# Designing a minibinder against UPF0342 protein BR63_02195

The starting design is a 72-residue minibinder that lays two helices against a largely helical site on UPF0342 protein BR63_02195, from Clostridia.

Target sequence: MVYDKAHELAKALRFSPEYRQFKEAKEKISRNPESQKILEDFHKKQLEIQTMQMLGKEIPPEKMREYEKMSEILNYHPSVREFLQAEYKIAQMFADIQKILAEALDLELPKNE

Starting binder sequence: SNEVEKEMIEKLKELIKEIIEKIAEARKKKEEAKDDDGEAEEIEKEIRRLLRILRKLQQMLRFYIFLYDLDQ

Backbone model:
């Protein structure tokens, strides 16, 4: 019974609109080296800034300006924006599933901030 | 086709290694300062913050590994 439900969940994830949207956006990016570069640069900058914020450091105005420029560039690259939106939705589903399992088993999860 | 997830996994592993090293260094400094309660407490606050960051990075790593496996 448990493994039957696990297979049902995996199938639901594989055929979800969220995962389908993610795969479609990923395919568009794979065909465009400029989009790949922009996504790489955005992921790198986003991770750098998130790490600084977690450490309680002030973000240098120069880095904040770079991030703002990248965010504006996304307005002109809808395939990258669509990928990031789809990635975020799947990340939310993954976190929600982890939370459901943890609550059912009386386990603690790291706080999301 | 999985290069995005693979690249994020590599970057997250490097950051996790850096945070683990910072935690180890902070614990050493706390041991050196244990006769100074004010300094030791400030270092302990830093250690707690670094541990929260580590947990977040590990959760992100699990997510990208999950995406990588799902896309297989």
């Amino acid at each position: 019974m448990v493994y039957d439900k696990a297979h049902e969940l995996a199938k639901a994830l594989r055929f979800s609109p969220e995962y389908r949207q993610f795969k479609e956006a990923k395919e568009k990016i794979s065909r465009n080296p400029e989009s790949q570069k922009i996504l790489e640069d955005f992921h790198k900058k986003q991770l750098e800034i998130q790490t600084m914020q977690m450490l309680g450091k002030e973000i240098p105005p120069e880095k904040m300006r770079e991030y703002e420029k990248m965010s504006e560039i996304l307005n002109y690259h809808p395939s990258v924006r669509e990928f990031l939106q789809a990635e975020y939705k799947i990340a939310q589903m993954f976190a929600d599933i982890q939370k459901i399992l943890a609550e059912a088993l009386d386990l603690e999860l790291p706080k999301n901030e | 086709s999985n290069e995005v997830e693979k690249e994020m996994i590599e970057k997250l592993k490097e950051l996790i290694k850096e945070i683990i090293e910072k935690i180890a260094e902070a614990r050493k400094k706390k041991e050196e300062a244990k006769d100074d309660d004010g300094e030791a407490e400030e270092i302990e606050k830093e250690i707690r913050r670094l541990l929260r960051i580590l947990r977040k990075l590990q959760q992100m790593l699990r997510f990208y590994i999950f995406l990588y496996d799902l896309d297989q």

All structures here are computed, and every outcome is a prediction from the modelled interface rather than a measurement.

On the binder's first helix, Val4 rests against target Leu39 and Phe83, Glu5 pairs with target Lys26, and Leu12 and Leu15 meet target Leu47. The second helix runs from target Met54 and Leu55, past Glu87, Ile90 and Phe94, to Tyr19 and Phe22. Each step makes replacements in the binder and is compared with the reference, the best design so far.

## Along the target's Glu40 to Leu55 helix, and across to Phe94

Predicted affinity after L50Q/M60K is about unchanged, and the starting design remains the reference. Binder position 50 gives up only a marginal contact with target Leu55. Lys60 lies against target Leu47 as methionine does, probably using the hydrocarbon part of its side chain.

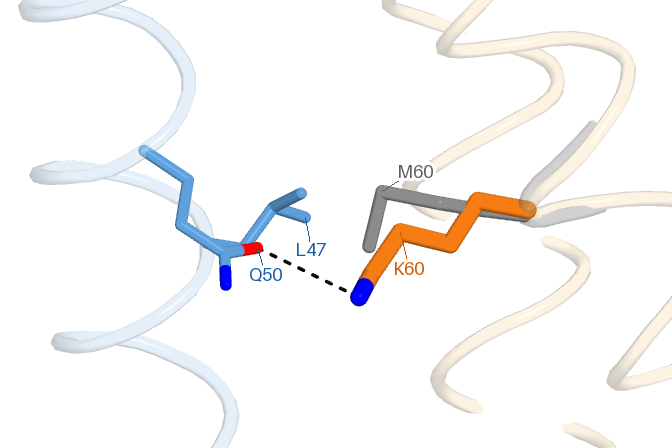
M60K beside target Leu47 and Gln50, with the old side chain gray, the new one orange and target residues blue. Throughout, dashed lines are the polar contacts of just the one model drawn; the text follows the consensus of the predictions, so the two can differ.

Relative to the reference, K11R/I53T makes the predicted interaction far stronger, and both replacements are carried forward. Arg11 keeps the contact with target Lys44 and adds a salt bridge to target Glu40. The smaller, more polar Thr53 still sits against target Met54 and Leu55, and binder Ile19 now reaches that leucine too. The gain cannot be assigned to either replacement alone.

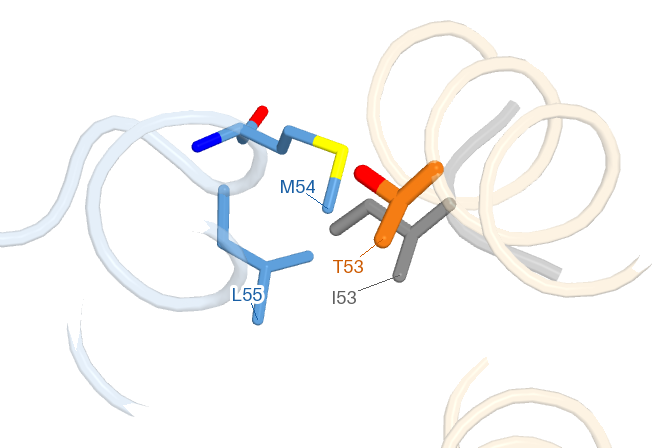
I53T with target Met54 and Leu55.

The L50M/F66Y variant may well bind less tightly than the reference, by prediction, and is dropped. Met50 still touches target Leu55, and Tyr66 still meets target Leu13 and Phe94, so the contacts do not explain the loss.

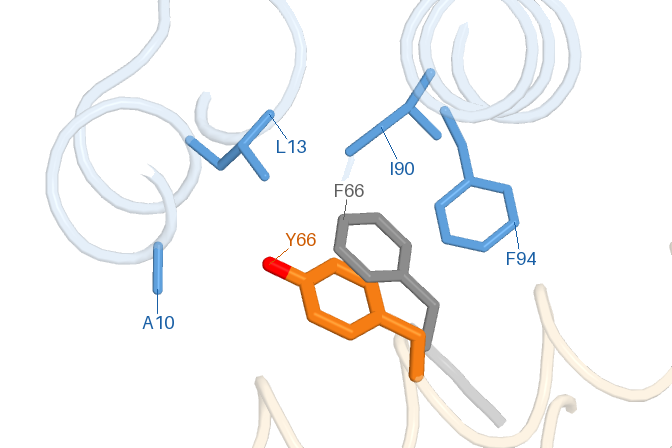
F66Y among target Ala10, Leu13, Ile90 and Phe94.

Modelled affinity after E7Q/L12Q is greatly reduced. Gln7 removes a negative charge near target Glu40 but keeps little contact with it. Gln12 stays against target Leu47, where a polar amide is plausibly a poor substitute for leucine.

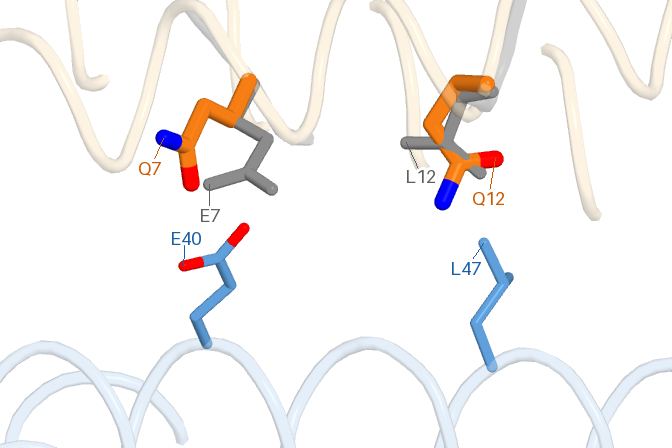
E7Q/L12Q with target Glu40 and Leu47.

## The Tyr19 end and the middle of the interface

L70Y/Q72W makes the computed interaction far weaker than the reference's. Binder position 70 loses its hold on target Tyr19, and Trp72 takes up that contact. The pose shifts, and distant binder Val4 leaves target Leu39 and Phe83, suggesting that bulky rings at this end can disturb the whole fit.

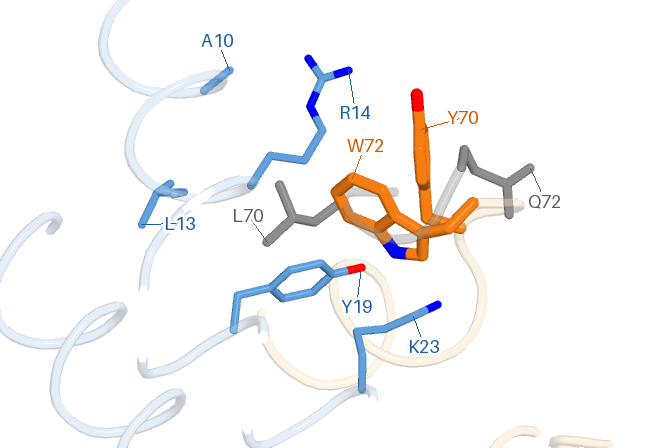
L70Y/Q72W near target Leu13, Arg14, Tyr19 and Lys23.

The L12M/M60I variant is expected to bind less tightly than the reference. Met12 keeps the contact with target Leu47, whereas Ile60 loses it and only grazes target Gln50 and Met54. Isoleucine may lack the reach of methionine or lysine here.

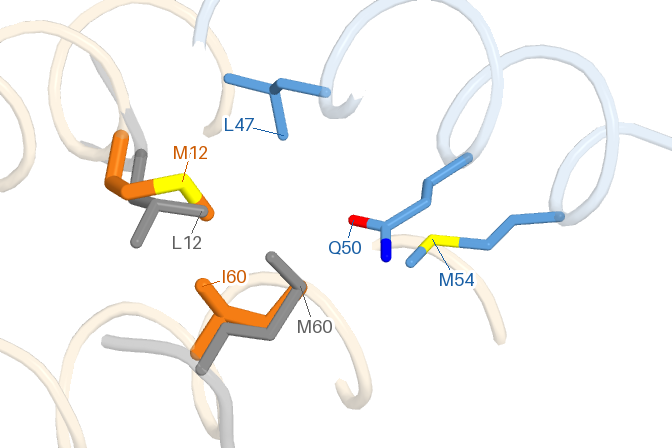
L12M/M60I with target Leu47, Gln50 and Met54.

Predicted affinity after E7Y/Q59M falls sharply. Tyr7 leans on target Lys44, and Met59 gains contact with target Phe94 and Gln98. Binder Arg11, however, loses both its salt bridge to target Glu40 and its contact with target Lys44, perhaps displaced by the tyrosine one helical turn away.

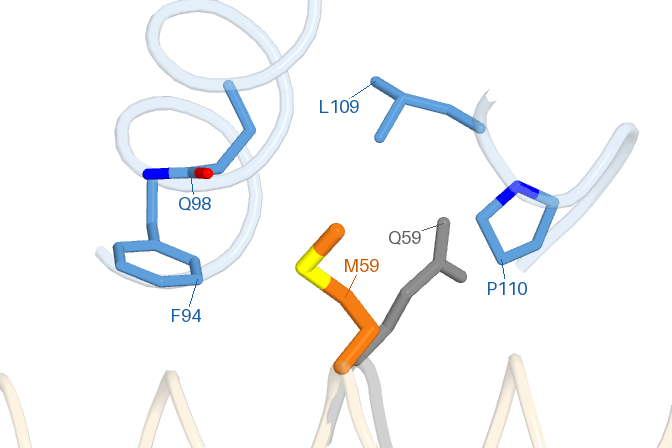
Q59M with target Phe94, Gln98, Leu109 and Pro110.

## The face around target Glu87 and Phe94

Against the reference, R55Y/F63L makes the modelled interaction much weaker. Binder Phe63 spans target Glu87, Ile90, Ala91 and Phe94, while leucine reaches only Ala91 and Phe94. Tyr55 keeps target Pro110 and adds Leu109. Reduced coverage at position 63 is a likely cost, although the tyrosine may also contribute.

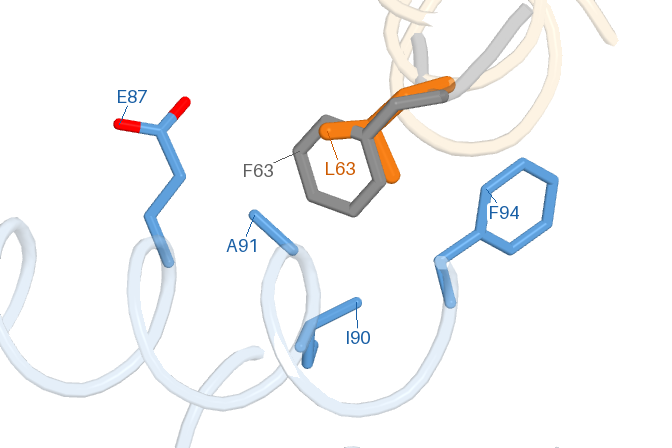
F63L against target Glu87, Ile90, Ala91 and Phe94.

The R62V/Y64R variant is predicted to bind far less tightly than the reference. Val62 still touches target Phe94. Binder Tyr64 both lies against target Glu87 and hydrogen-bonds to it, and arginine trades this for a salt bridge. Charge pairing may not make up for the ring, but distant contacts also go, including that of binder Val4 with target Phe83.

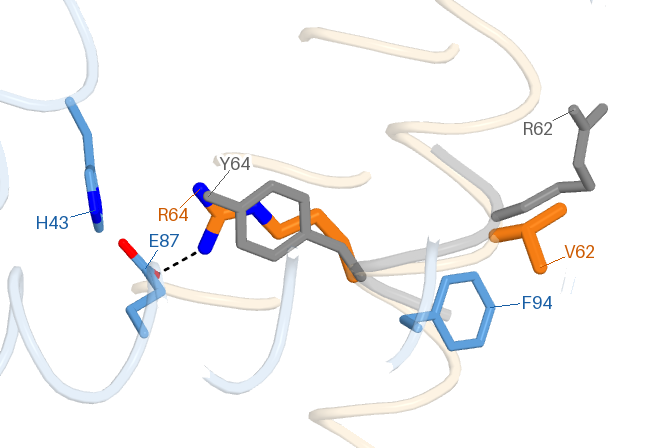
R62V/Y64R with target His43, Glu87 and Phe94.

## Target Leu47, Leu55 and the Pro110 loop

Expected affinity after R11V/L12R is greatly reduced, and the binder cannot be placed reliably, so its new contacts are unknown. Valine cannot form the salt bridge to target Glu40, and Arg12 would bring a charge against nonpolar target Leu47. Either could matter.

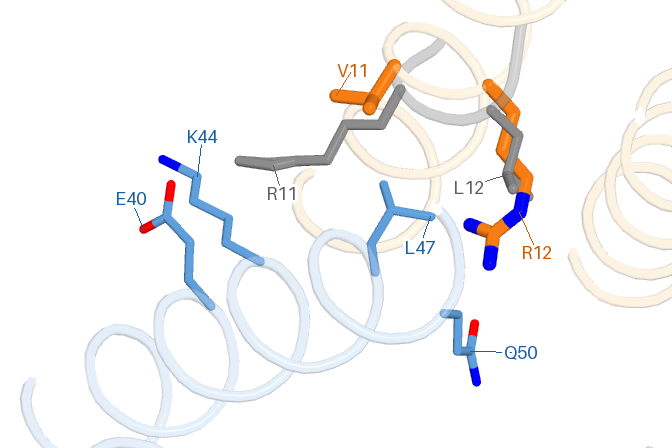
R11V/L12R with target Glu40, Lys44, Leu47 and Gln50.

I19V/R55Y leaves the predicted interaction far weaker than the reference's. The shorter Val19 no longer reaches target Leu55, while Tyr55 stays on target Pro110. As in the earlier step containing R55Y, binder Arg11 loses its salt bridge, but neither step isolates the tyrosine.

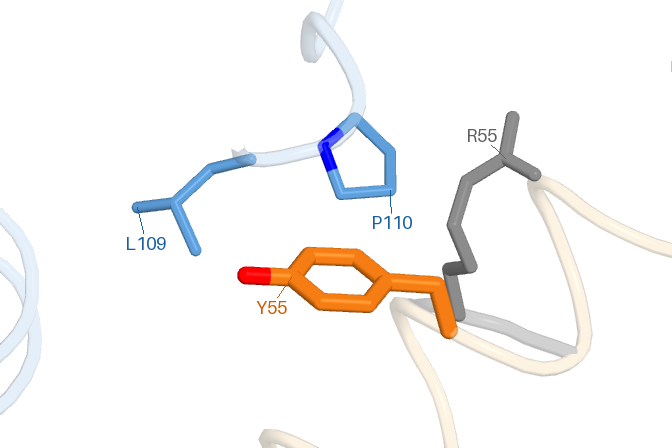
R55Y beside target Leu109 and Pro110.

## The patch at target Tyr19, Phe22 and Lys26

The R55H/L67F variant is modelled as binding much less tightly than the reference. His55 retains target Pro110, and Phe67 adds target Tyr19 and Phe94 to the leucine's partners, Phe22 and Ile90. Yet binder Ser1, Val4 and Arg11 all lose contacts, so the larger ring may gain local contact at the expense of the overall fit.

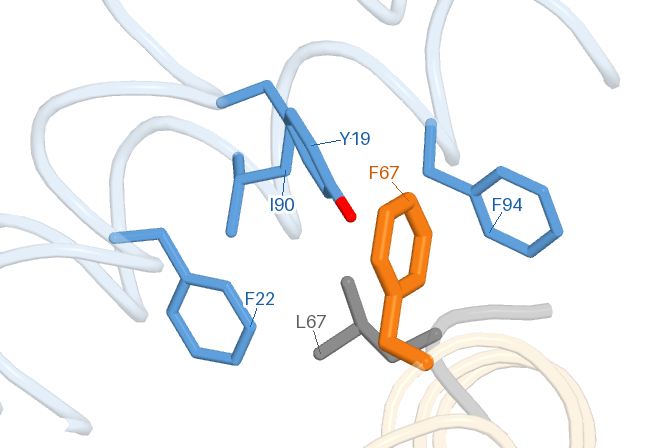
L67F among target Tyr19, Phe22, Ile90 and Phe94.

Computed affinity after E7A/D71E is improved, and this variant becomes the reference. Ala7 makes no lasting contact but removes a like charge near target Glu40. The longer Glu71 keeps the salt bridge to target Lys26 and lies against target Tyr19 and Phe22, giving up the aspartate's hydrogen bond to Tyr19 and salt bridge to target Lys23. Less repulsion and better packing could both help, though removing the charge at position 7 is not enough in the earlier glutamine and tyrosine variants.

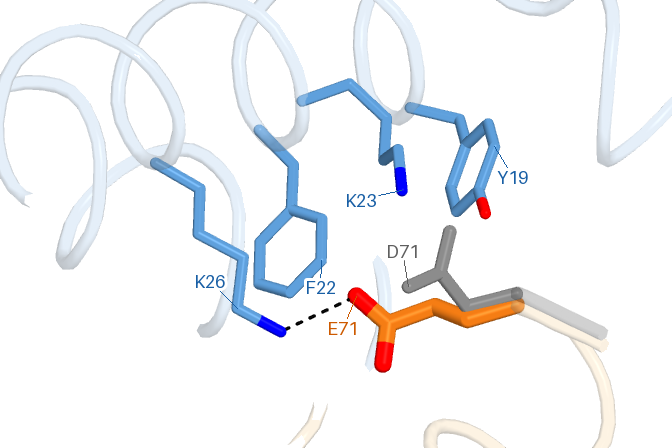
D71E with target Tyr19, Phe22, Lys23 and Lys26.

## The rim around target Met54 and Leu55

Relative to the new reference, R49L/L50H makes the predicted interaction weaker. Leu49 meets target Leu55 as arginine does, and position 50 still only brushes it. Binder Ile19 loses its contact with that same leucine, a possible indirect cause.

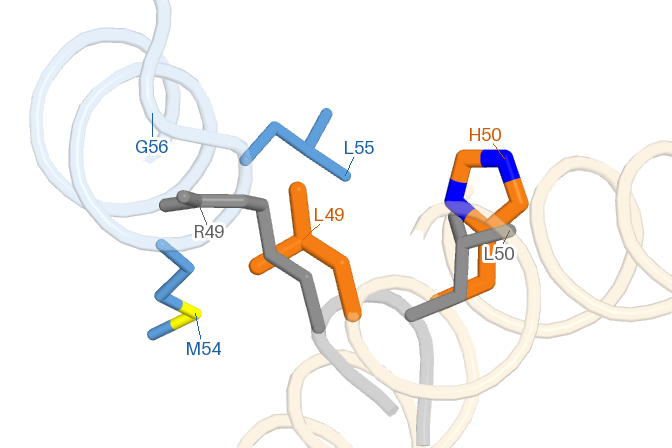
R49L/L50H beside target Met54, Leu55 and Gly56.

The K56T/F66M variant may well bind as tightly as the reference, by prediction, and is not adopted. Thr56 keeps target Met54 but lets go of Asn112, and Met66 keeps target Phe94 but not Leu13. These losses seem either minor or offset, perhaps by binder Arg49 reaching target Met54.

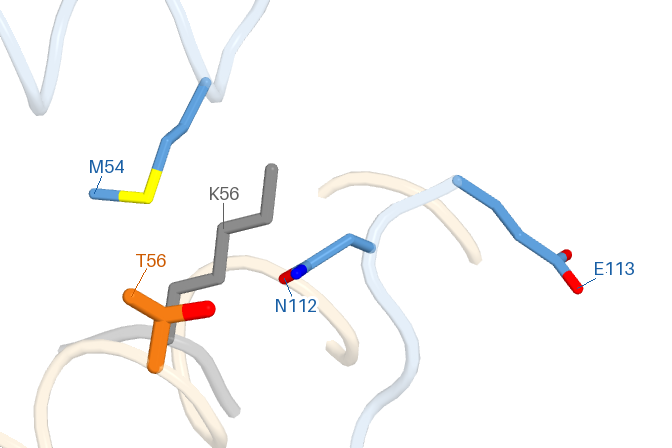
K56T with target Met54, Asn112 and Glu113.

Modelled affinity after R49M/Q59N is essentially unchanged, so the reference stays. Met49 preserves the contact with target Leu55, suggesting that a charge is not needed there. The shorter Asn59 loses the reference's hydrogen bond to target Gln98 with no evident net cost.

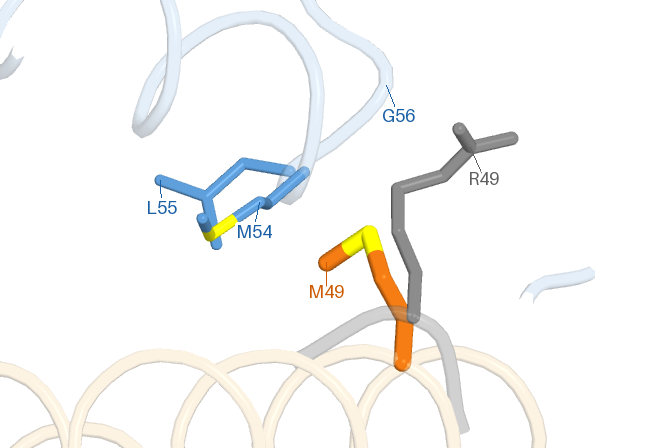
R49M beside target Met54, Leu55 and Gly56.

## From target Phe83 and Phe94 to Glu40 and Lys44

V4I/Q59N makes the computed interaction neither clearly stronger nor weaker, and is not kept. Ile4 fits against target Lys26, Leu39 and Phe83 just as valine does. The hydrogen bond from binder position 59 to target Gln98 is again lost, and again appears dispensable.

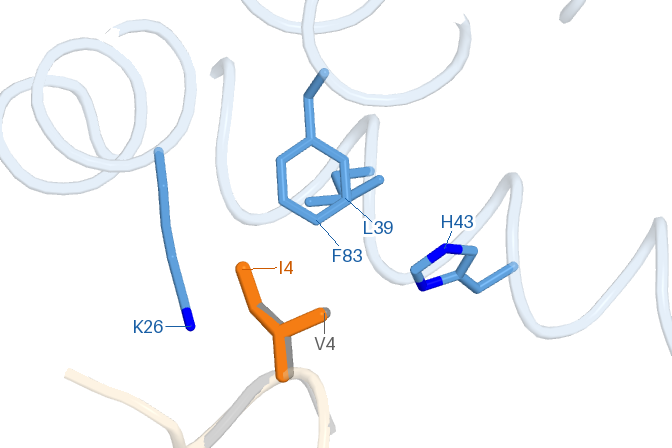
V4I among target Lys26, Leu39, His43 and Phe83.

The S1V/F63M variant is expected to bind far less tightly than the reference. Val1 exchanges a backbone hydrogen bond to target Lys26 for contact with target Lys26 and Ser30. Met63, like leucine before it, misses target Glu87 and Ile90. The repeated pattern points to the broad phenyl ring as important, although it is never replaced alone.

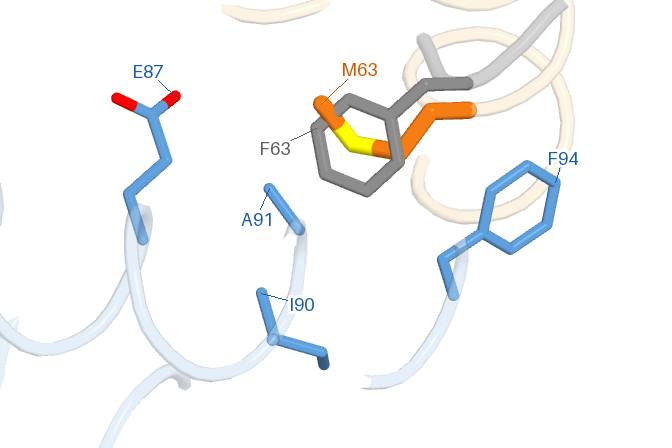
F63M against target Glu87, Ile90, Ala91 and Phe94.

Predicted affinity after R11E/K56E is about the same, and the reference is retained. Glu56 still meets target Met54. Glu11 loses the salt bridge to target Glu40 and only skims target Lys44 and Leu47, but it also ends the arginine's like-charge approach to Lys44. These effects may cancel, which cautions against treating that salt bridge as essential.

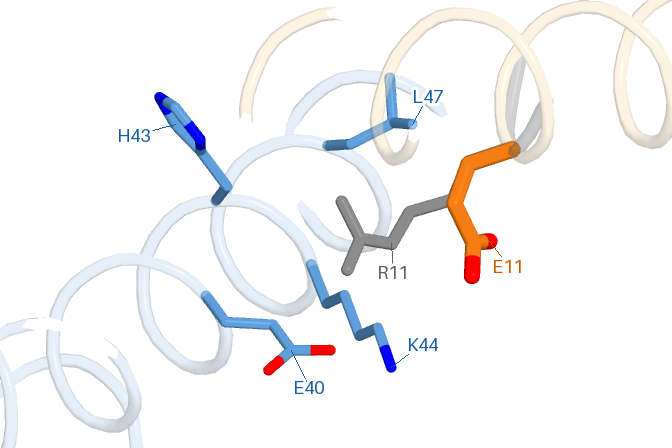
R11E with target Glu40, His43, Lys44 and Leu47.

## The whole interface

The best design overall carries E7A/K11R/I53T/D71E. It is predicted to bind far better than the starting design, and its interface is modelled with confidence.

Final binder sequence: SNEVEKAMIERLKELIKEIIEKIAEARKKKEEAKDDDGEAEEIEKEIRRLLRTLRKLQQMLRFYIFLYDLEQ

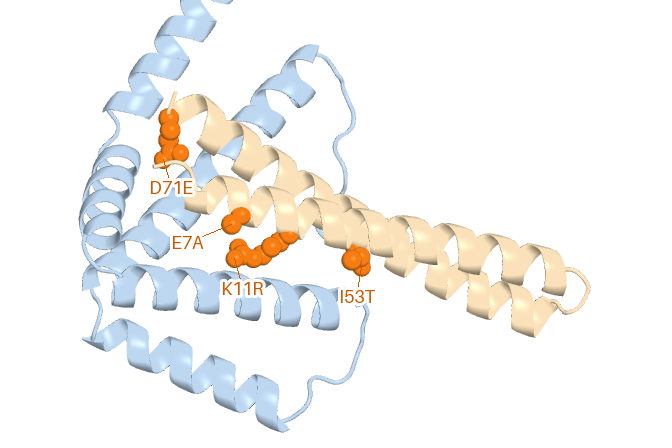
The final complex, with the target pale blue, the binder pale orange and side chains that differ from the start as orange spheres.

The predictions favor a binder that keeps a closely fitted, mostly nonpolar core, though paired replacements make each position's role an inference. On the second helix, that means Phe63 across target Glu87, Ile90, Ala91 and Phe94, Tyr64 hydrogen-bonded to target Glu87, and leucine-sized side chains at 67 and 70, by target Phe22 and Tyr19. On the first helix, it means Leu12 against target Leu47 and Ile19 reaching target Leu55.

Around that core, the favored binder has a small, neutral Ala7 near target Glu40, and Glu71 long enough to touch the target's aromatic rings while pairing with its Lys26. Thr53 combines nonpolar contact with a hydrogen bond to the backbone of target Met54 in the final model. Arg11 suits target Glu40, although a variant with glutamate there fares about as well. Binder positions 4, 49, 56, 59 and 66 also accept some replacements without a predicted gain.

The predictions disfavor variants that remove the ring at binder position 63 or 64, put a polar or charged side chain at 12, or add aromatic bulk at 7, 67 or 70. Every variant replacing binder Arg55 also fares far worse, even though its contact with target Pro110 survives. An added local contact is a poor guide by itself, since the predictions favor keeping both helices seated along their length.